# TPR-like protein from Basidiomycota: what a helical minibinder needs at each position

The target is a TPR-like protein from Basidiomycota, and the binder is an 89-residue minibinder. Every structure and every effect described here is computed, not measured: the effects rest on an interface score from a structure prediction model.

Target sequence: MHECAKSRAVIYANLAACHLKLEDNAGAVKACNEALLDDPAYIKALHRRAQANETIGNWSSLSSALDDYKTLSQMHETPASLRATLRTKLQTLPPRIEEVGKKEKEEMMQKLKGVGDSVLGWFGLSTDNFKITQQEGGGSSIQFVPNQGTKK

Starting binder sequence: MSKSKKHKLKKIEFKLSLYKIQREFVKALLDFVLKQLDKLEKGKGKLSKKERKEKIKKLKIIAKILKKLVKKISKKIDKLKKKEKKVKS

Modelled complex:
């Protein structure tokens, strides 16, 4: 039972390495996930998943990579040769995650503007008629303001 | 609250912030479309009878699409809120 799970974990970890050589980072993450189901403390699978997620580079993937690097840094079994890399990643990833988060929010707003402009164009309007108000506590409120002058 | 739980919550909060902005935007657009539709169905205007019927038909299709989108986003938000509750418990 336990030996079968470790054998499957090694097979999936080797599959992940193949995906990395093919530059298929999503496939590498999927294979590492399977390996880590069978052996949650598999250092090679954790490190490969972190690297693949870091290369994918969106907010969610970078956050997952940081989690894996944190797990590795807390494990006594992690090779000393990896420790300097882990310290660097733990220092550099948090600000990068923040920057990518801002970029993803901006990209989403541009897509919404495109959709809104398509619909509002029928009425001679644009998303410039929408007012975005920051709320206390970090939320946002969106209000359509079709008229600059006095309403009735 | 543990460090691991804090990281999971931060990820959920980020996704929630994106979906909530999307939903508010789509709701505002839907509200505008529904108000225009109400005006056309009640009203007279400068449009011919044929032009008014065509515009009503198109706006009804757009409103239906926007309503489905609000529901889809709301389901995603509900799933994330349930996940958030599990992490906190």
């Amino acid at each position: 039972m336990h030996e079968c799970a470790k054998s499957r974990a090694v097979i999936y970890a080797n599959l992940a390495a193949c995906h990395l050589k093919l530059e298929d980072n999503a496939g590498a993450v999927k294979a590492c996930n399977e390996a880590l189901l069978d052996d949650p403390a598999y250092i090679k699978a954790l490190h490969r998943r972190a690297q693949a997620n870091e290369t994918i580079g969106n907010w969610s993937s970078l956050s997952s990579a940081l989690d894996d690097y944190k797990t590795l840094s807390q494990m006594h079994e992690t090779p000393a040769s990896l420790r300097a890399t882990l310290r660097t990643k733990l220092q550099t990833l948090p600000p990068r995650i923040e920057e990518v988060g801002k970029k993803e929010k901006e990209e989403m707003m541009q897509k919404l503007k495109g959709v809104g402009d398509s619909v509002l164009g029928w009425f001679g309007l644009s998303t410039d008629n929408f007012k975005i108000t920051q709320q206390e506590g970090g939320g946002s409120s969106i209000q359509f303001v079709p008229n600059q002058g006095t309403k009735k | 609250m543990s460090k691991s739980k804090k990281h999971k919550l931060k990820k959920i909060e980020f996704k929630l912030s994106l979906y909530k902005i999307q939903r508010e935007f789509v709701k505002a657009l839907l509200d505008f479309v529904l108000k225009q539709l109400d005006k056309l169905e009640k009203g007279k205007g400068k449009l011919s009878k044929k032009e008014r019927k065509e515009k009503i038909k198109k706006l009804k299709i757009i409103a239906k699409i926007l309503k489905k989108l609000v529901k889809k986003i709301s389901k995603k938000i509900d799933k994330l809120k349930k996940k958030e509750k599990k992490v906190k418990s």

## Helix 1 beside Trp59 and Glu104

The first design carries F14Y, on helix 1 of the binder. The starting model places Phe14 too uncertainly to say what it touches. It would seem that F14Y leaves predicted affinity for the target higher, so Tyr14 is kept. The new side chain lies against the target's Trp59 and Gly101 and hydrogen-bonds to its Glu104. A likely reason is that tyrosine keeps an aromatic ring for Trp59 while its hydroxyl gives Glu104 a polar partner.

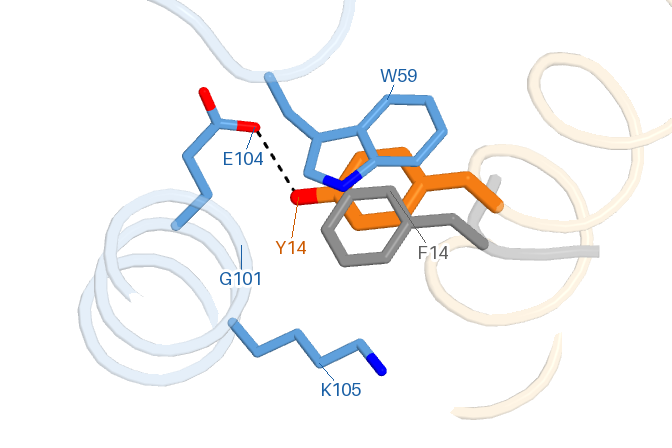
Close-up of F14Y, with the old side chain in gray, the new one in orange and the target's Trp59, Gly101, Glu104 and Lys105 in blue. The close-ups each come from a single predicted structure, whose polar contacts are dashed; the text goes by what most predictions agree on, which may be fewer bonds.

## The middle of helix 1, facing Lys105 and Met108

The next substitution is I21E, two helical turns further along. Ile21 rests on the target's Met108, a helix residue, and on Ser140. Per the model, binding after I21E, relative to the best design so far, moves downward, and Ile21 stays. Glu21 has no reliably predicted position. The loss probably reflects a charged group replacing a greasy one beside Met108.

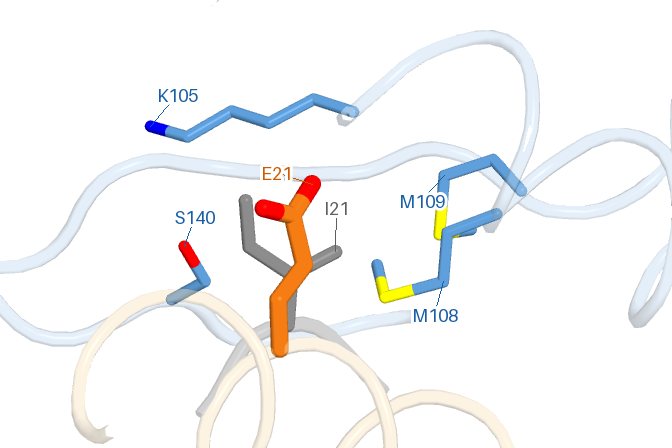
Close-up of I21E near the target's Lys105, Met108, Met109 and Ser140.

L18M exchanges one hydrophobic side chain for another. Leu18, also on helix 1, sits against Lys105 and Met108 of the target. Our model estimates that L18M boosts binding, and Met18 joins the best design so far. Met18 touches the same two residues as Leu18 did, so its own contacts don't explain the gain. One difference appears elsewhere: the binder's Lys3 now hydrogen-bonds to the target's Gln74.

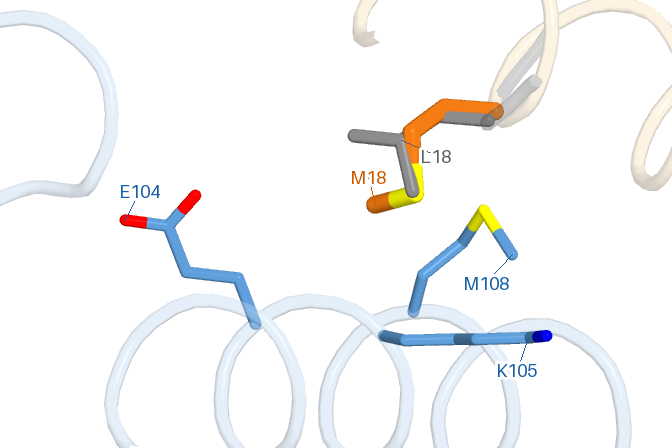
Close-up of L18M beside the target's Glu104, Lys105 and Met108.

The following design pairs I21N with Q36V. Ile21 still covers Met108, while Gln36, near the far end of helix 1, lies against the target's Phe123. It would seem that I21N/Q36V leaves predicted affinity for the target much lower, and neither change is kept. Neither new side chain can be placed with confidence. Asparagine is polar but uncharged, so poor tolerance of polarity at position 21 would fit both this result and that of I21E. Still, the pair doesn't show how much Q36V contributes.

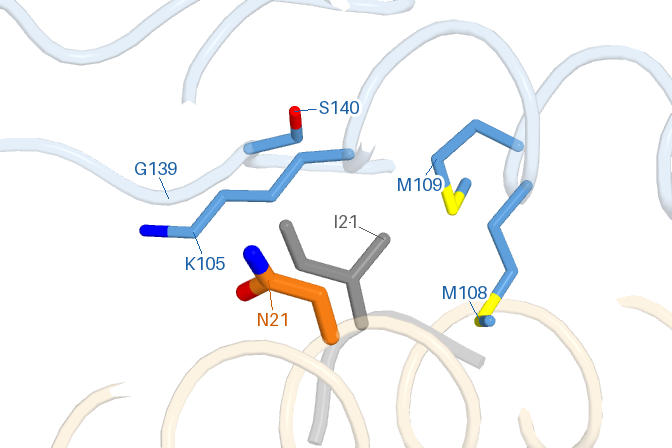
Close-up of I21N near the target's Lys105, Met108, Met109, Gly139 and Ser140.

## The hydrophobic patch around Phe123

F32D changes a helix 1 residue with many neighbors. Phe32 touches Leu120, Phe123, Leu125 and Phe144 of the target, all hydrophobic. Per the model, binding after F32D, relative to the best design so far, moves downward, and Phe32 stays. Asp32 has no dependable position in the prediction. A small, negatively charged side chain is likely a poor replacement for an aromatic ring in such greasy surroundings.

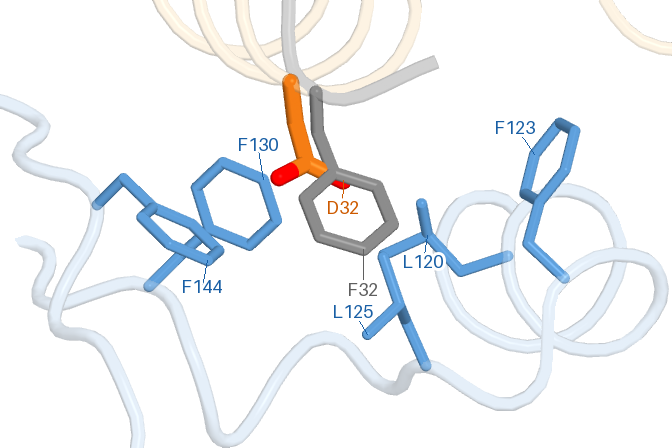
Close-up of F32D among the target's Leu120, Phe123, Leu125, Phe130 and Phe144.

Three substitutions come together next: Y14R, F32I and I62D. Tyr14 touches Trp59 and hydrogen-bonds to Glu104; Phe32 sits in the patch just described; Ile62, on the binder's helix 2, lies against the target's Val119. Our model estimates that Y14R/F32I/I62D strongly diminishes binding, and all three are dropped. None of the new side chains has a trustworthy position. The three sites face different parts of the target, and this design can't say which change costs the most.

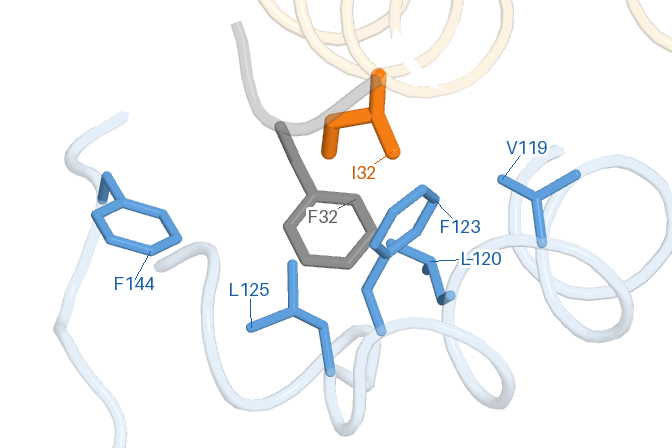
Close-up of F32I among the target's Val119, Leu120, Phe123, Leu125 and Phe144.

## Both ends of helix 1

H7L and L40Y alter opposite ends of helix 1. His7 lies against the target's Ser63, Ser64 and Asp67 and hydrogen-bonds to Ser64; Leu40 has no lasting contact with the target. It would seem that H7L/L40Y leaves predicted affinity for the target higher, and both are carried forward. Leu7 keeps Ser63 and Asp67 but gives up the hydrogen bond, while Tyr40 only grazes Phe123. The binder's Lys11 now rests on Trp59. These modest shifts don't clearly explain the gain, nor do they show which substitution brings it.

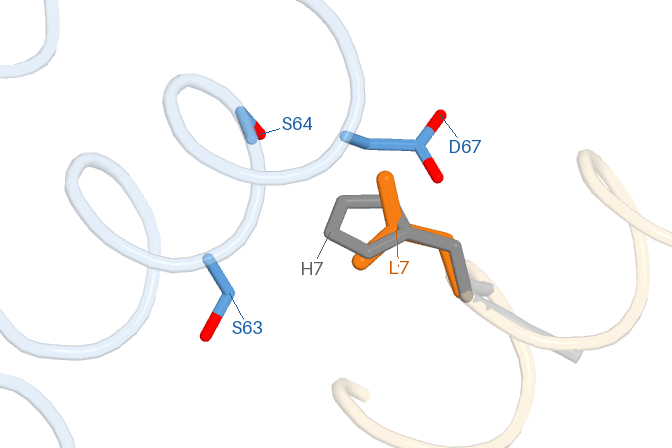
Close-up of H7L near the target's Ser63, Ser64 and Asp67.

## Positions 25, 29 and 62, around Val119

L29E tests a leucine on helix 1 that lies against Val119, Leu120 and Phe130 of the target. Per the model, binding after L29E, relative to the best design so far, moves downward, so Leu29 stays. Glu29 makes only light contact with Gly116, Thr127 and Phe130. Nearby, Phe25 loses Gly116, and Phe32 loses Leu120 and Phe123, although Lys58 and Ile62 both gain Phe123. The likely problem is a charge set against a hydrophobic surface.

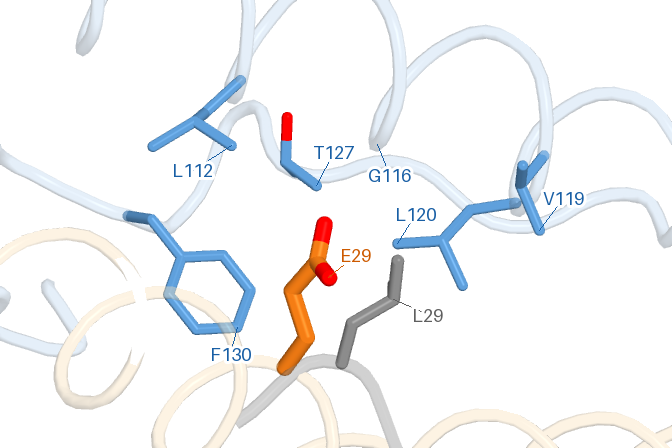
Close-up of L29E near the target's Leu112, Gly116, Val119, Leu120, Thr127 and Phe130.

F25T and I62R are made together. Phe25, on helix 1, covers the target's Leu112, Gly116, Thr127 and Phe130; Ile62, on helix 2, touches Val119 and Trp122. Our model estimates that F25T/I62R diminishes binding, and neither is kept. Thr25 holds on to Leu112 alone, and Arg62 to Trp122 alone. Lost hydrophobic contact at both sites is a reasonable explanation, but the two effects can't be separated.

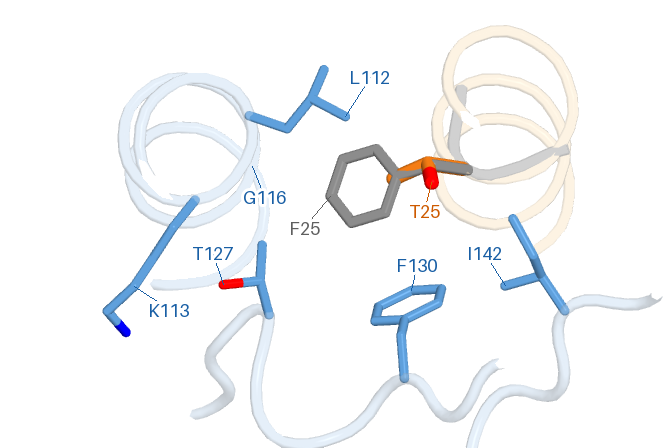
Close-up of F25T near the target's Leu112, Lys113, Gly116, Thr127, Phe130 and Ile142.

K3D comes with I62A. Lys3, at the start of helix 1, hydrogen-bonds to the target's Gln74, and Ile62 again touches Val119 and Trp122. It would seem that K3D/I62A leaves predicted affinity for the target about where it was, and the best design so far is unchanged. Asp3 only brushes Asp67, another acid, and Ala62 reaches nothing steadily. Meanwhile Lys55 of the binder gains a hydrogen bond to the backbone of Trp122, which may offset part of what is lost.

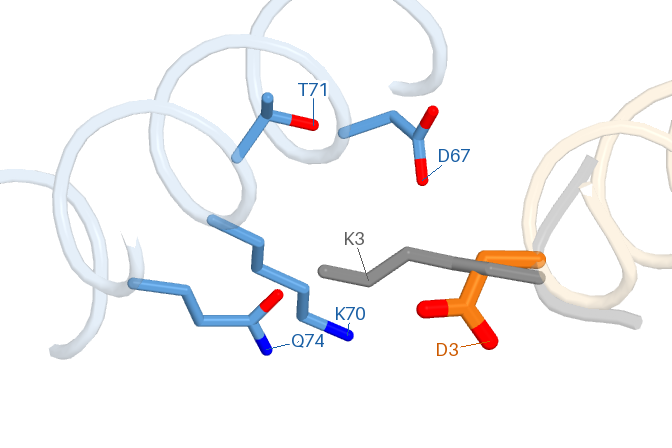
Close-up of K3D near the target's Asp67, Lys70, Thr71 and Gln74.

## Helix 1 from position 17 to position 29

S17E and V26H fill two helix 1 positions where neither Ser17 nor Val26 has a steady contact with the target. Per the model, binding after S17E/V26H, relative to the best design so far, moves upward, and both are kept. Glu17 forms a salt bridge with the target's Lys105, while His26 lightly touches Leu112 and Val115. The pairing of opposite charges at Lys105 is the clearest candidate for the gain, though V26H is not tested separately.

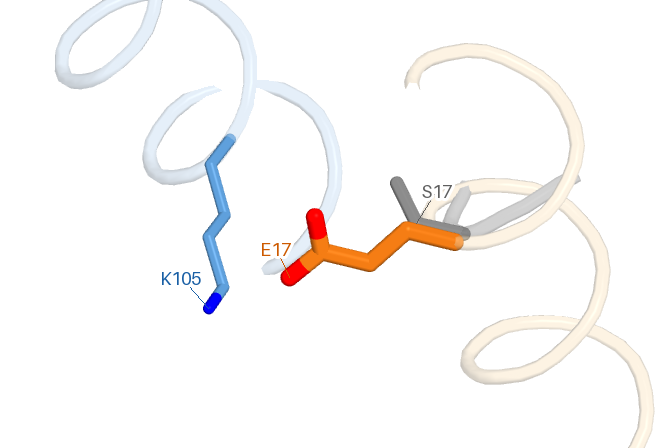
Close-up of S17E beside the target's Lys105.

E24Q and L29P follow. Glu24 lightly touches Ser141 and Ile142, in a loop of the target; Leu29 now lies against Val119, Leu120 and Phe144. Our model estimates that E24Q/L29P greatly diminishes binding, and both are dropped. Gln24 gains a hydrogen bond to the backbone of Ser140, yet Pro29 touches only Phe130, and Phe25, Phe32 and Lys58 each lose a contact. Proline tends to disrupt a helix, which is the likelier source of the damage, although the pair doesn't prove it.

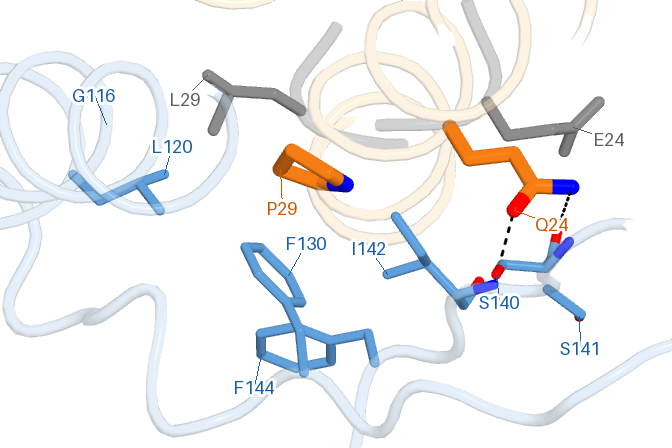
Close-up of L29P and E24Q near the target's Gly116, Leu120, Phe130, Ser140, Ser141, Ile142 and Phe144.

## Positions 3, 7 and 25 on helix 1

Three changes arrive at once: K3Q, F25Y and L59G. Lys3 touches Asp67 and hydrogen-bonds to Gln74; Phe25 covers Leu112, Gly116, Thr127, Ile142 and Phe144; Leu59, on helix 2, rests on Phe123. It would seem that K3Q/F25Y/L59G leaves predicted affinity for the target higher, and all three are kept. Gln3 hydrogen-bonds to Thr71 and to both the side chain and the backbone of Asp67. Tyr25 keeps Leu112, Gly116 and Phe144 and adds a hydrogen bond to the backbone of Leu112. Gly59 merely grazes Phe123, which the binder's Val33 now touches. The new polar contacts may help, but the credit can't be divided among the three.

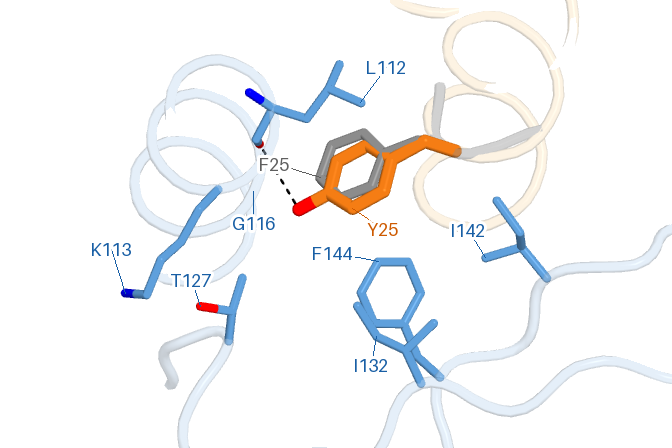
Close-up of F25Y near the target's Leu112, Lys113, Gly116, Thr127, Ile132, Ile142 and Phe144.

L7Y returns to position 7, where Leu7 lies against Ser63 and Asp67. Per the model, binding after L7Y, relative to the best design so far, moves downward, and Leu7 stays. Tyr7 turns to Leu66 and Lys70 and hydrogen-bonds to Lys70, but Gln3 loses all its contacts with Asp67. The bulkier ring perhaps disturbs its neighbor more than its own new contacts repay.

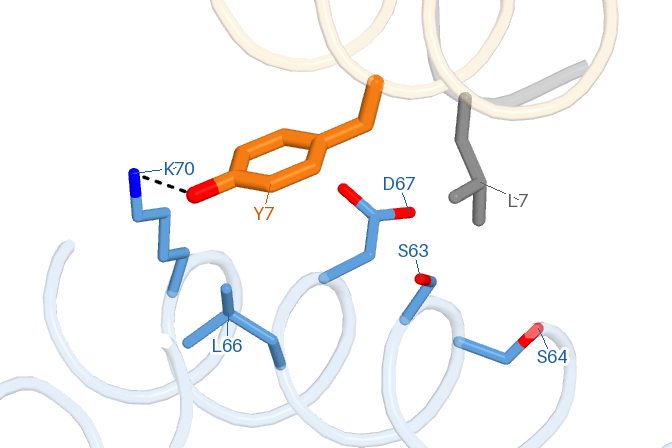
Close-up of L7Y near the target's Ser63, Ser64, Leu66, Asp67 and Lys70.

## Leu29 and its neighbors

L29A trims the leucine at position 29, which now touches Val115, Gly116, Val119, Leu120 and Phe144. Our model estimates that L29A diminishes binding, and Leu29 remains. Ala29 makes only slight contact with Phe130. Tyr25 and Ala28 lose Phe144, while Tyr25 gains Ile142 and Phe32 gains Phe144. Alanine is hydrophobic too, so the shortfall here is probably one of size.

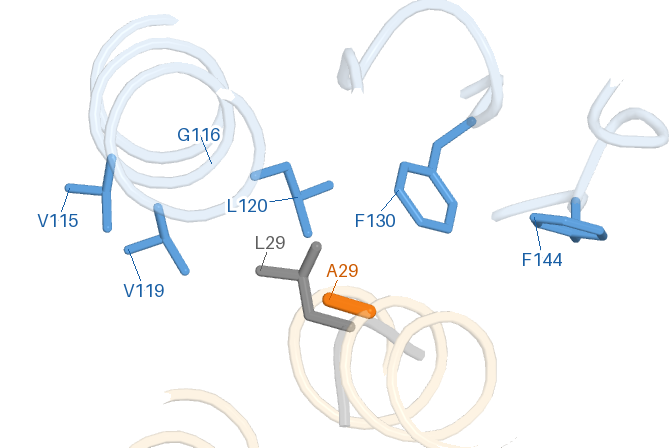
Close-up of L29A near the target's Val115, Gly116, Val119, Leu120, Phe130 and Phe144.

## The Ser141 loop and the edges of the interface

K10S is joined by E24I. Lys10, on helix 1, lies against Trp59, and Glu24 against Ser141 and Ile142. It would seem that K10S/E24I leaves predicted affinity for the target about where it was, and neither is carried forward. Ser10 hardly reaches Trp59, while Ile24 keeps both loop residues and adds Ser140. Phe32 loses Leu125. A small loss at one site may balance a small gain at the other.

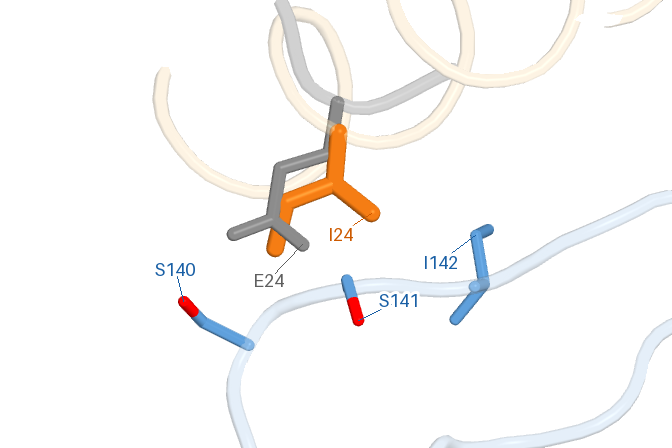
Close-up of E24I near the target's Ser140, Ser141 and Ile142.

K10S appears again, now with K55M and K86A. Lys10 touches Trp59, Lys55 on helix 2 hydrogen-bonds to the backbone of Trp122, and Lys86, also on helix 2, has no steady contact. Per the model, binding after K10S/K55M/K86A, relative to the best design so far, moves neither up nor down to any clear degree, and the three are set aside. Ser10 again makes only faint contact with Trp59, Met55 trades its hydrogen bond for contact with Phe123, and Ala86 touches nothing. Hydrophobic contact may stand in for the lost polar one at position 55.

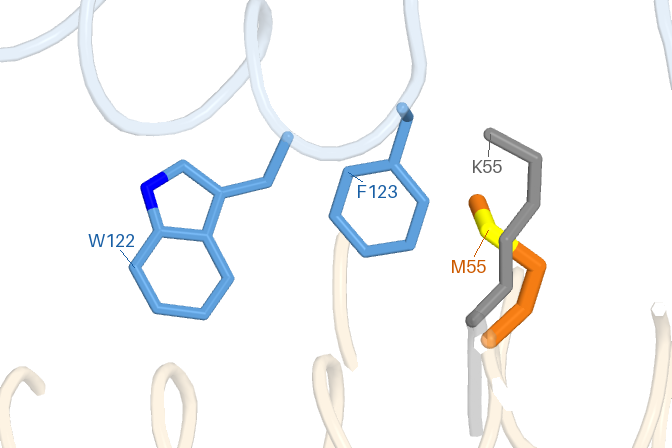
Close-up of K55M near the target's Trp122 and Phe123.

E24R and Y25L change adjacent residues on helix 1. Glu24 touches Ser141 and Ile142; Tyr25 hydrogen-bonds to the backbone of Leu112 and lies against Leu112, Gly116 and Phe144. Our model estimates that E24R/Y25L diminishes binding, and neither is kept. Arg24 shifts to Gly139 and Ser140, and Leu25 retains only Leu112. Ala28 loses Phe144, and Leu29 loses Val115 and Val119. Leucine can't replace tyrosine's hydrogen bond, which may matter here, but the effect of E24R is not isolated.

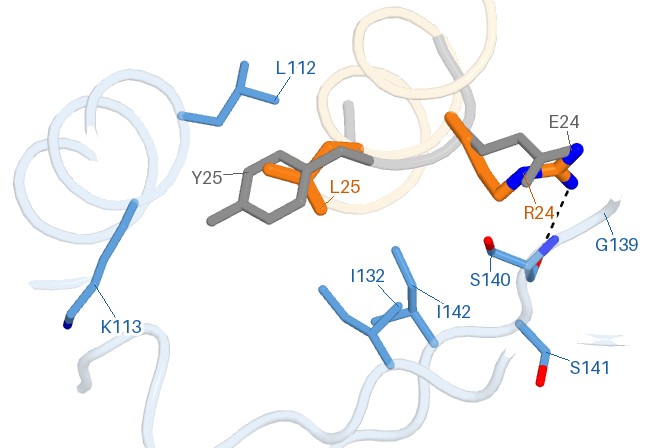
Close-up of Y25L and E24R near the target's Leu112, Lys113, Ile132, Gly139, Ser140, Ser141 and Ile142.

## The overall best design

The overall best is the design that gained K3Q/F25Y/L59G. It also carries H7L, F14Y, S17E, L18M, V26H and L40Y. It is predicted to bind far better than the starting design, through an interface the model places with confidence.

Final binder sequence: MSQSKKLKLKKIEYKLEMYKIQREYHKALLDFVLKQLDKYEKGKGKLSKKERKEKIKKGKIIAKILKKLVKKISKKIDKLKKKEKKVKS

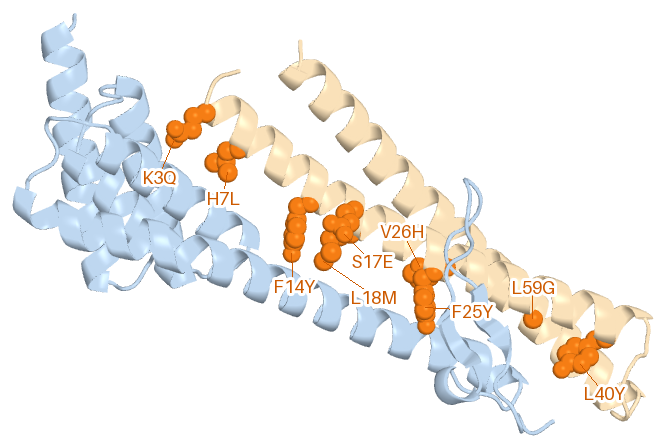
The whole final complex, with the target in pale blue, the binder in pale orange and the side chains that differ from the start as orange spheres.

## What this target wants from a binder

The predictions favor one long helix carrying most of the interface, with a second helix adding contacts around Val119 and Trp122. At the center, they favor large hydrophobic side chains. Position 29 wants leucine: alanine and glutamate each do worse alone, and proline appears only in a much weaker pair. Position 32 favors phenylalanine, since aspartate alone costs binding and isoleucine appears only in a failing trio. Position 21 favors isoleucine over glutamate, with asparagine also doubtful.

Around that core, the predictions favor side chains that pair greasy contact with a well-matched polar group. Tyr14 is the clearest case, serving Trp59 and Glu104. Tyr25 fits the same idea beside Leu112, and Glu17 suits Lys105, but both arrived with other changes. Met18 is favored over Leu18 for reasons the contacts don't reveal. At position 7, leucine is preferred to tyrosine.

The edges look more forgiving. Changes at positions 10, 55 and 86 leave the prediction about level in the combinations tried. So does alanine at position 62, though arginine and aspartate there occur only in weaker designs. What the predictions advise against most plainly is placing a negative charge at positions 21, 29 or 32, or shortening Leu29.